# Shaping a nanobody against a bacterial KANL3/Tex30 domain

A tryptophan, with its broad aromatic ring, sits on a helix of our target, a bacterial KANL3/Tex30 alpha/beta hydrolase-like domain-containing protein. The binder is a nanobody. All structures and outcomes here are predictions, with no experimental measurements behind them.

Target sequence: MIGELGSDGLVIGGKSMGGRMASLVADECEVAGLVCLGYPFHPPAKPEKTRTEHLAGLVTPTLVVQGDRDRFGTPEEVAGYELSGSIHVHWIPDGDHDLVPRKRSGRTAEQNWVEATEEILGFLNRIVG

Starting nanobody: QVQLQESGGGLVQPGGSLRLSCAASGSVYGIFLAGWYRQDPGKGRELVALIFGEDMIYYAGSVKGRFTISRDNAKNTVYLEMSSLKPEDTAVYYCNAAAILRNRRAGNFWGQGTQVTVSS

Computed backbone of the complex, before any changes:
């Protein structure tokens, strides 16, 4: 659980499986927003076993912050998924499942986490308006 | 407004331990992302550790296994327990927190820094 945004509701989320578990209850609990870090769209070795069925109809405003080298779901794979218009996926350059980039990318884990933090702050401020 | 106040820095011998605290005060409703950064003079800030929510923790490779980040939500306080300290850990340590404010907006805040010096 991320935190409460006053009288208008609760924002929930988590990393990896925590984010997925939050996504399964977000609409039912009528939360104000959902933040997922590294959503596990499928097991790395089993890309056909997707965990996206409920995401197609998700009404809760949702931010997914995802490394573009995340083995649990890449930009190419996610582009093919049916995702609700309430879901925005922000891709962190060269980030793995922990948003950590390769050294040769010229990026650092610090830069990627700063970018993730800025995206989450922007999202939360848009929800409360 | 919101203020982050670091404390717990100081001079310690190699192999020693310190516990840094970062207390948020002012119009803070709660902290949802917090971290510790460190900076040598004339260099950029290096991310040391992050905690997001209750269960998402990141450590820089240089401190993994030696440092532990934690939080106390009731006190709006974030901690960094540092052990097996090395001269290379000498730096000013800054707390950073993304917090929900009492006006229900979210903001990102930095502390003033606390000096950690590891020297014989």
């Amino acid at each position: 659980m991320i935190g409460e945004l006053g009288s208008d509701g609760l924002v929930i989320g988590g990393k990896s499986m925590g984010g997925r578990m939050a996504s399964l209850v977000a609409d039912e609990c009528e939360v104000a927003g959902l933040v997922c870090l590294g959503y596990p769209f499928h097991p790395p070795a089993k890309p056909e076993k997707t965990r996206t069925e409920h995401l197609a109809g998700l009404v809760t405003p949702t931010l997914v912050v995802q490394g573009d080298r995340d083995r649990f779901g890449t930009p190419e794979e996610v582009a093919g998924y049916e995702l609700s218009g309430s879901i925005h996926v922000h891709w962190i350059p060269d980030g793995d499942h922990d948003l950590v980039p390769r050294k040769r990318s010229g990026r650092t884990a610090e830069q990627n986490w700063v970018e993730a933090t800025e995206e989450i702050l922007g999202f939360l401020n848009r929800i409360v308006g | 407004q919101v203020q982050l106040q670091e404390s717990g820095g100081g001079l310690v011998q190699p192999g020693g331990s310190l516990r840094l605290s970062c207390a948020a005060s002012g119009s803070v409703y709660g902290i949802f992302l917090a971290g510790w950064y460190r900076q040598d003079p004339g260099k950029g800030r290096e991310l040391v550790a992050l905690i997001f929510g209750e269960d998402m923790i990141y450590y820089a490779g240089s401190v993994k296994g030696r440092f532990t980040i934690s939080r106390d939500n009731a006190k709006n306080t974030v901690y960094l327990e540092m052990s097996s300290l090395k001269p290379e850990d000498t730096a000013v340590y800054y707390c950073n927190a993304a917090a929900i404010l009492r006006n229900r907006r979210a903001g990102n805040f930095w502390g003033q820094g606390t000096q950690v010096t590891v020297s014989s």

Numbering runs sequentially along each chain, not by an antibody scheme. Mutations are always in the nanobody, and each variant is built on and compared with the best design so far.

## Variant 1

Problem: The starting design has no reliable pose, so its contacts are unknown. What does Y29S, in CDR1, do?

Solution: It is predicted to be harmless, but no help. Trading the ring for a small hydroxyl leaves the pose unresolved, and the start is kept.

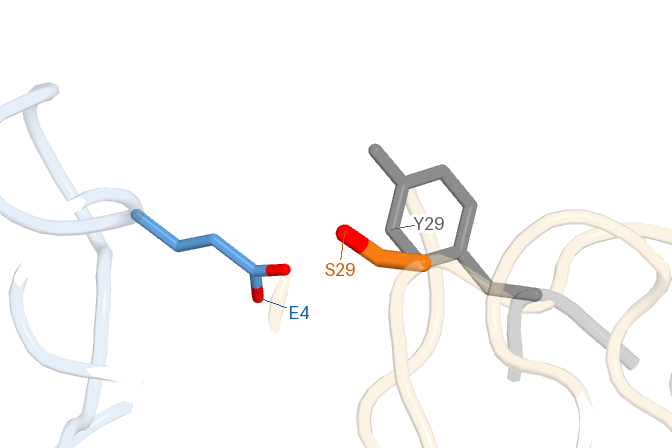
Y29S near target E4, with the old side chain gray, the new one orange and target residues blue. Throughout, dashed lines are the polar contacts of just the one model drawn; the description keeps to bonds found in a majority of the models.

## Variant 2

Problem: With no contacts to guide you, how do you rate G53K+A106M, which lengthens side chains in CDR2 and CDR3?

Solution: Predicted binding is weaker. There is still no dependable pose to explain why, and both mutations are dropped.

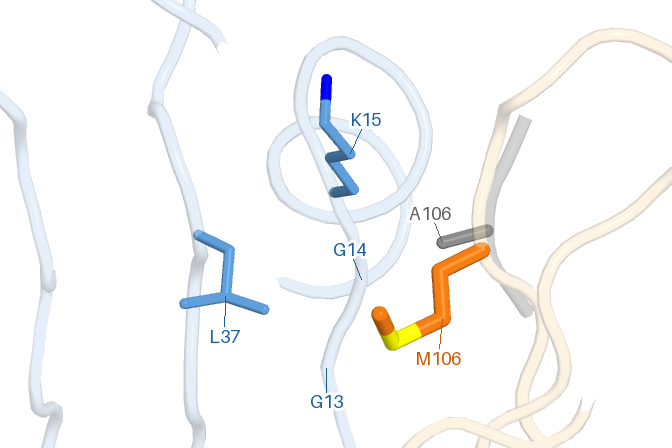
A106M with target G13, G14, K15 and L37, the old binder overlaid on the new pose.

## Variant 3

Problem: Glycine is flexible and proline rigid. How does G53P affect the still unplaced nanobody?

Solution: Predicted affinity is essentially unchanged. Stiffening CDR2 here does not settle the pose, so the start remains the best design so far.

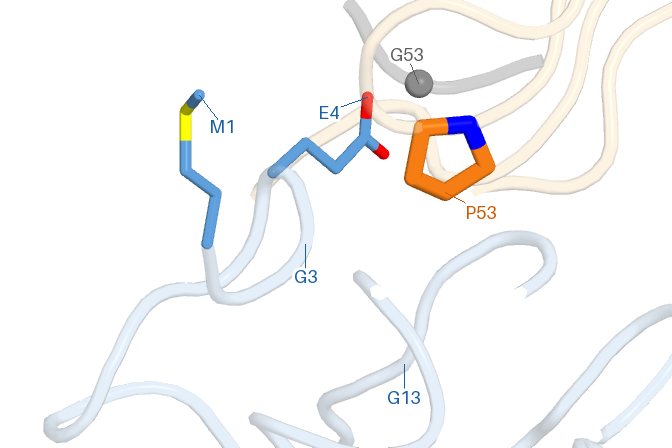
G53P with target M1, G3, E4 and G13.

## Variant 4

Problem: F32K+F52H makes two phenylalanines polar, in CDR1 and CDR2. Neither has known contacts. What follows?

Solution: The predicted effect is negative, and the pair is discarded. Losing hydrophobic surface may matter, but the pose is too uncertain to tell.

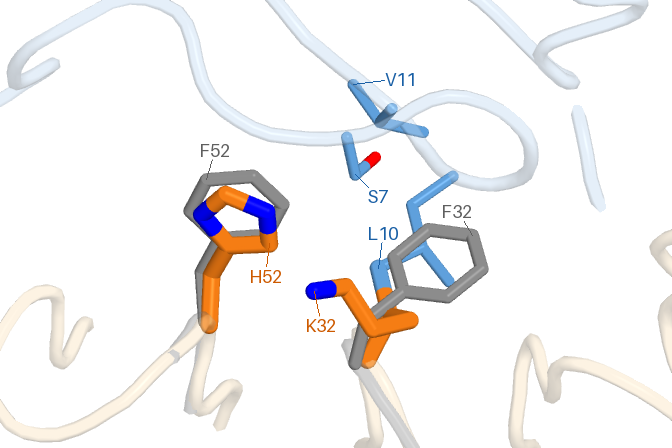
F32K+F52H with target S7, L10 and V11, the old binder overlaid on the new pose.

## Variant 5

Problem: G53N+M56S puts two small polar side chains in CDR2, where contacts remain undefined. What do you expect?

Solution: Predicted affinity increases greatly, and a credible pose appears. N53 grazes target M1 and G13, while S56 rests against target G14 and K15 and hydrogen-bonds to the K15 backbone. A short hydroxyl plausibly suits this glycine-rich strand, where the main chain is accessible, though the mutations share the credit. Both are carried forward.

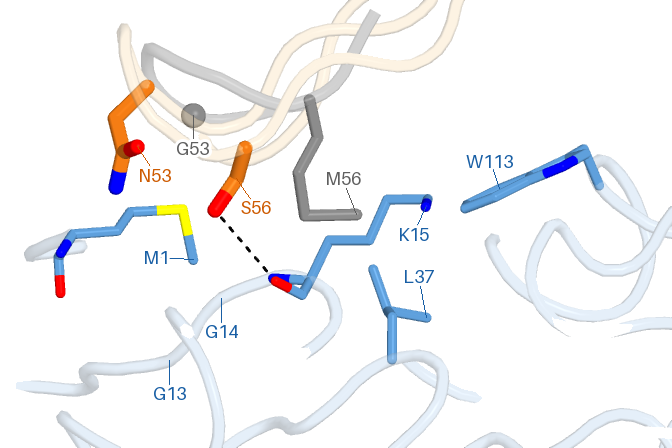
G53N+M56S with target M1, G13, G14, K15, L37 and W113.

## Variant 6

Problem: L50 in CDR2 lies against target W113, and R104 in CDR3 against target V128. How does L50H+R104E fare?

Solution: It is predicted to destabilize the complex and is set aside. H50 still meets W113, but E104 lands beside target D8. Repulsion between these acids is a likely cost, and histidine may suit the tryptophan less than leucine does.

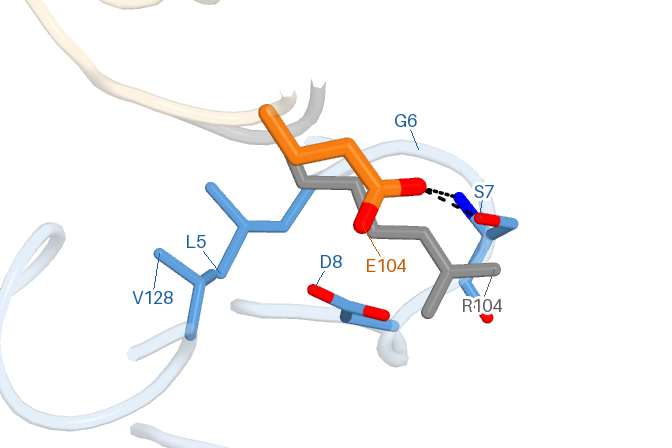
R104E with target L5, G6, S7, D8 and V128.

## Variant 7

Problem: F32 nestles among target G3, V11, V35, I120 and L124, while R105 in CDR3 touches target N125. What does F32M+R105I do?

Solution: Predicted binding is much weaker, and the pose becomes unreliable. Flexible methionine may fill that hydrophobic patch less well than a flat ring, but R105I could also be responsible. Neither is kept.

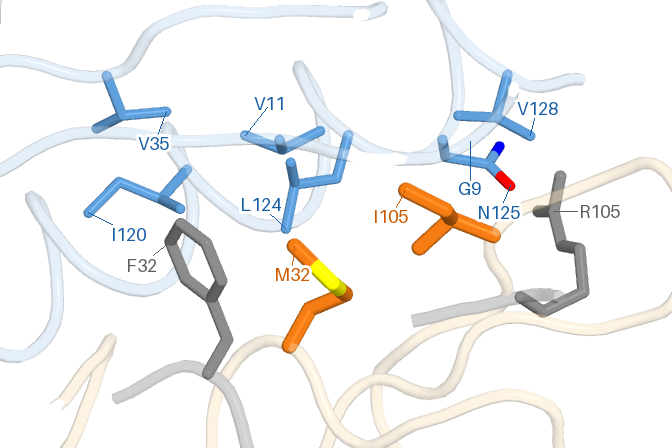
F32M+R105I with target G9, V11, V35, I120, L124, N125 and V128.

## Variant 8

Problem: N103 in CDR3 makes no lasting contact with the target. Does N103P matter?

Solution: It is predicted to be very harmful and is rejected. P103 also stays off the target, yet nanobody R105 loses its contact with target N125. Proline probably distorts the loop that positions its neighbors.

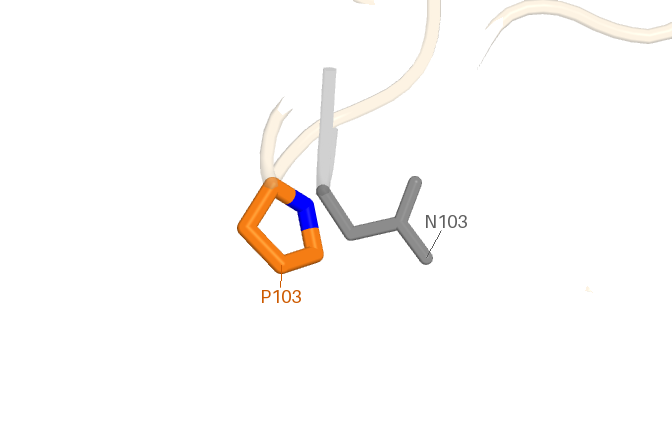
N103P, with no target residue close enough to be drawn.

## Variant 9

Problem: Y29 leans on target E4 and G6, and Y58 in CDR2 on target D98 and V100. What is the effect of Y29P+Y58S?

Solution: Predicted affinity decreases sharply, so both tyrosines stay. P29 has no steady partner, and S58 only brushes target K15. The likely problem is that two contacts disappear with little to replace them.

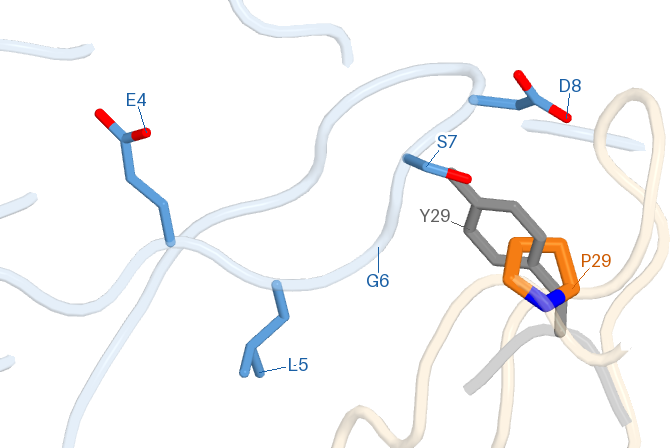
Y29P with target E4, L5, G6, S7 and D8.

## Variant 10

Problem: F52 covers target G14 and L37, and N53 lightly touches target M1 and G13. How does F52I+N53G compare?

Solution: The predicted effect is negative, and the variant is dropped. The pose shifts, with I52 meeting target L37, W113 and I120 and G53 making no stable contact. Nanobody L33 and L50 reach target T117, but L47 leaves target W113. Added helix contacts apparently fail to compensate for a looser hold on the strand.

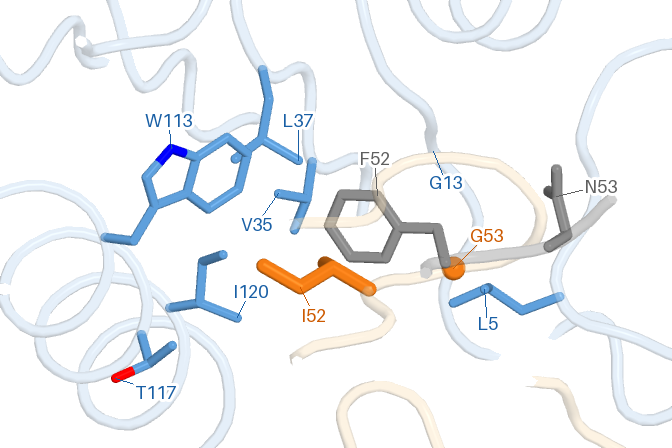
F52I+N53G with target L5, G13, V35, L37, W113, T117 and I120.

## Variant 11

Problem: Y29 touches target E4 and G6, while S56 hydrogen-bonds to the target K15 backbone. Y29F+S56M removes both hydroxyls. What happens?

Solution: Predicted binding is far weaker, and neither mutation is kept. F29 meets target L5 and G6. M56 spreads over target I2, G14, K15 and L37 but lacks the hydrogen bond, and the shifted pose separates nanobody L47 from target W113. Extra packing seems a poor substitute for that polar anchor.

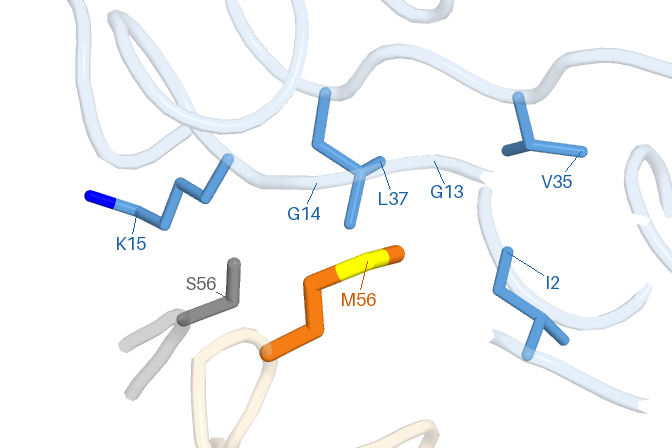
S56M with target I2, G13, G14, K15, V35 and L37.

## Variant 12

Problem: Y29R+S56K places positive charges at the same two sites, by target E4 and G6 and by target G14 and K15. What is your forecast?

Solution: It is predicted to destabilize the complex severely and is discarded. No trustworthy pose remains. A long lysine might crowd the strand and repel target K15, although this pair alone cannot assign blame.

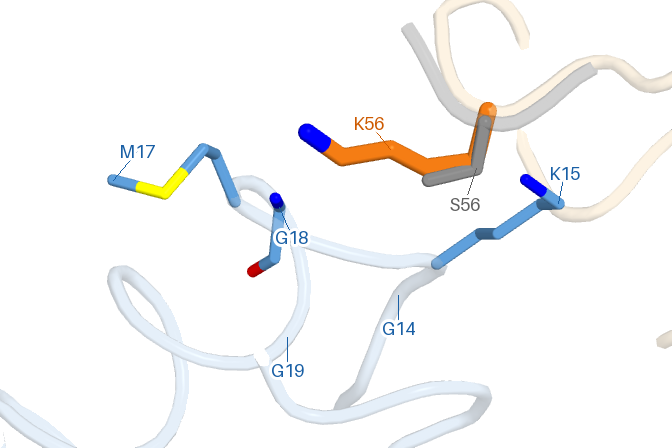
S56K with target G14, K15, M17, G18 and G19, the variant overlaid on the earlier design's pose.

## Variant 13

Problem: S56 bonds to the target K15 backbone, and nanobody I100 in CDR3 contacts target L5. What comes of S56A+I100P?

Solution: Predicted affinity decreases steeply, and the pair is rejected. A56 touches K15 without the hydrogen bond, P100 only skims target G9, and the pose moves. Since alanine is small, the serine hydroxyl may matter beyond its size, though the proline clouds this reading.

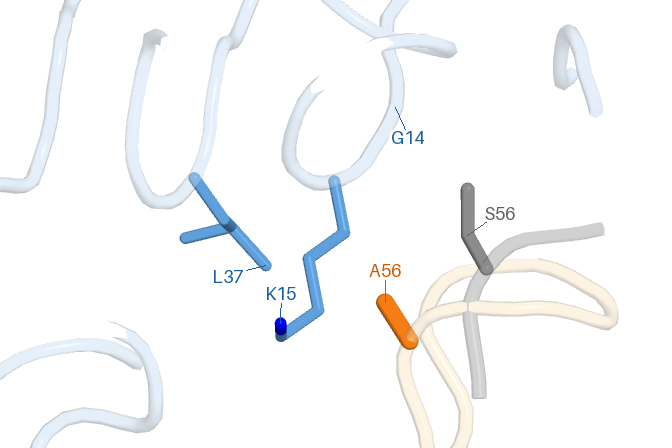
S56A with target G14, K15 and L37.

## Variant 14

Problem: Y29 rests on target E4 and G6, whereas D55 in CDR2 has no steady partner. How does Y29R+D55G perform?

Solution: It is predicted to be harmless, with no clear gain, and is not adopted. R29 meets target S7, and G55 stays free. In the shifted pose, nanobody F32 trades target V11 and V35 for L121. Arginine can be tolerated at 29, which points to S56K as the likelier culprit in variant 12.

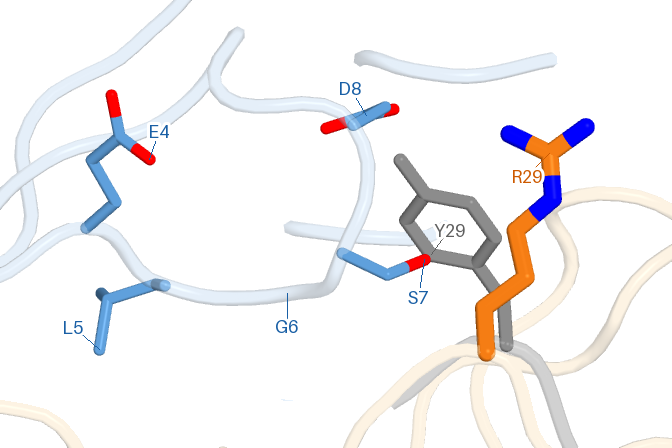
Y29R with target E4, L5, G6, S7 and D8.

## Variant 15

Problem: Nanobody A98 in CDR3 touches L121 on a target helix. What does the bulkier A98I do?

Solution: This single mutation is predicted to be helpful and is carried forward. I98 sits against target T117 and I120, probably filling hydrophobic space that alanine cannot. The gain comes despite lost contacts from nanobody Y29, R104 and N108 to target G6, V128 and L121, respectively.

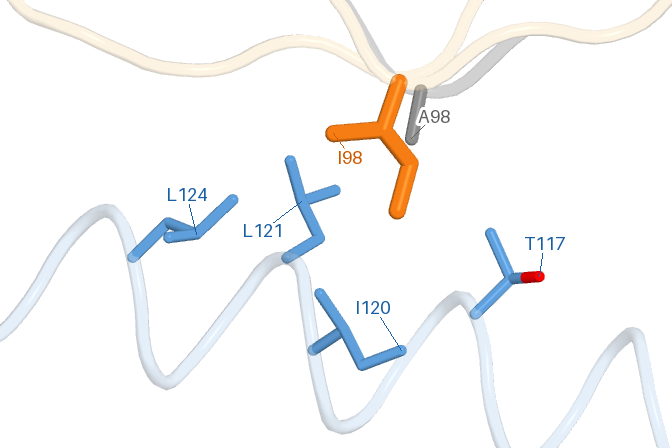
A98I with target T117, I120, L121 and L124.

## Variant 16

Problem: I31 in CDR1 has no persistent contact, while Y58 lies on target D98 and V100. How does I31V+Y58T fare?

Solution: Predicted binding is weaker, so both are dropped. V31 grazes target L5, T58 touches target D98 and W113, and nanobody L47 loses target E110. Threonine may offer too little in exchange for the ring, but the contacts give no clear explanation.

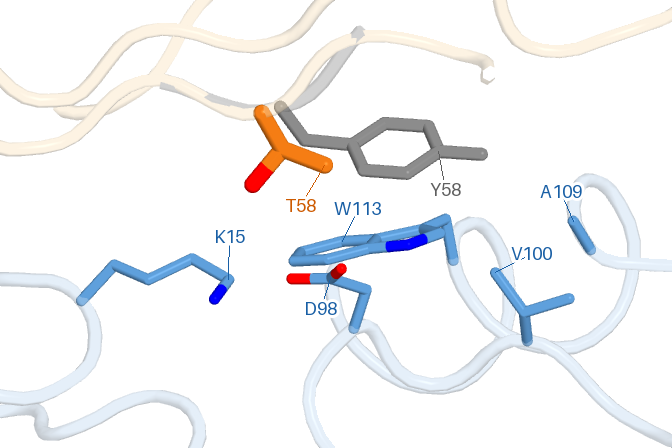
Y58T with target K15, D98, V100, A109 and W113.

## Variant 17

Problem: E54 in CDR2 has no stable partner, and Y58 again starts on target D98 and V100. What does E54T+Y58D do?

Solution: It is predicted to stabilize the complex, and both mutations are kept. The pose shifts, letting T54 lie against target I12 and hydrogen-bond to the target G13 backbone. D58 forms a salt bridge with target K15, which neutral serine and threonine cannot. These gains apparently outweigh the nearby like charge of target D98 and a lost salt bridge between nanobody R45 and target E110. Neither mutation is tested alone.

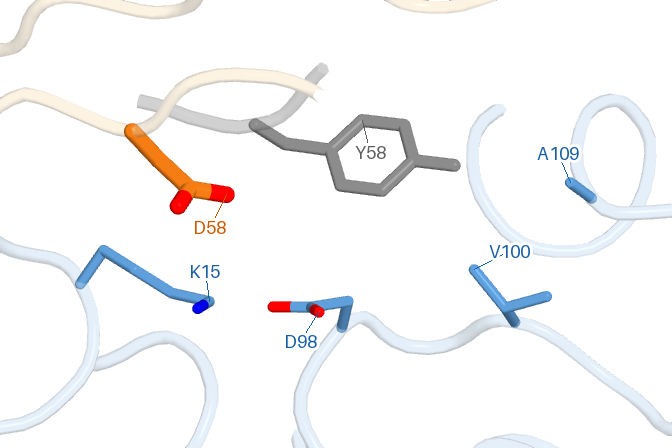
Y58D with target K15, D98, V100 and A109.

## What this target wants

Variant 17, carrying G53N+E54T+M56S+Y58D+A98I, is the best design overall. Its predicted binding is far stronger than the start's, and its interface is confidently modelled.

Final nanobody: QVQLQESGGGLVQPGGSLRLSCAASGSVYGIFLAGWYRQDPGKGRELVALIFNTDSIDYAGSVKGRFTISRDNAKNTVYLEMSSLKPEDTAVYYCNAIAILRNRRAGNFWGQGTQVTVSS

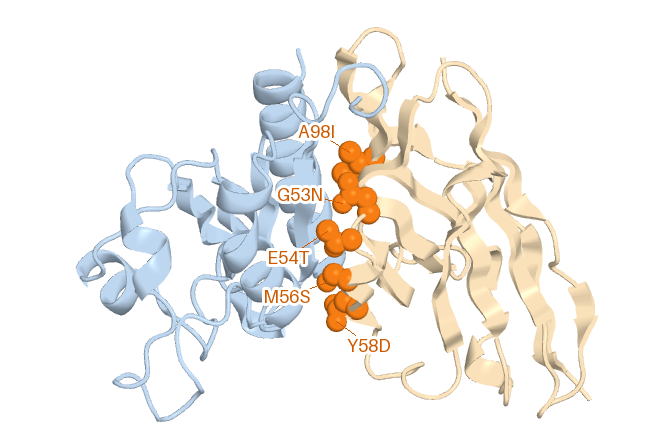
The final complex, with the target pale blue, the binder pale orange and side chains that differ from the start as orange spheres.

The predictions favor short polar CDR2 side chains along the target strand from V11 to K15. Nanobody N53, T54 and S56 hydrogen-bond to the backbone of target V11, G13 and K15, respectively, while acidic D58 pairs with the K15 charge.

They also favor hydrophobic packing alongside these bonds. Aromatic F32 sits among target V11, V35, I120 and L124, and aromatic F52 covers target G13 to K15 and L37. Nanobody L47 and L50 meet target W113, and branched I98 fits against target T117 and I120.

Changes to avoid, according to the predictions, begin with proline at nanobody position 103. The evidence from paired mutations is less certain, but argues against replacing S56 or either phenylalanine, putting a small neutral residue at 58, or placing an acid at 104 near target D8.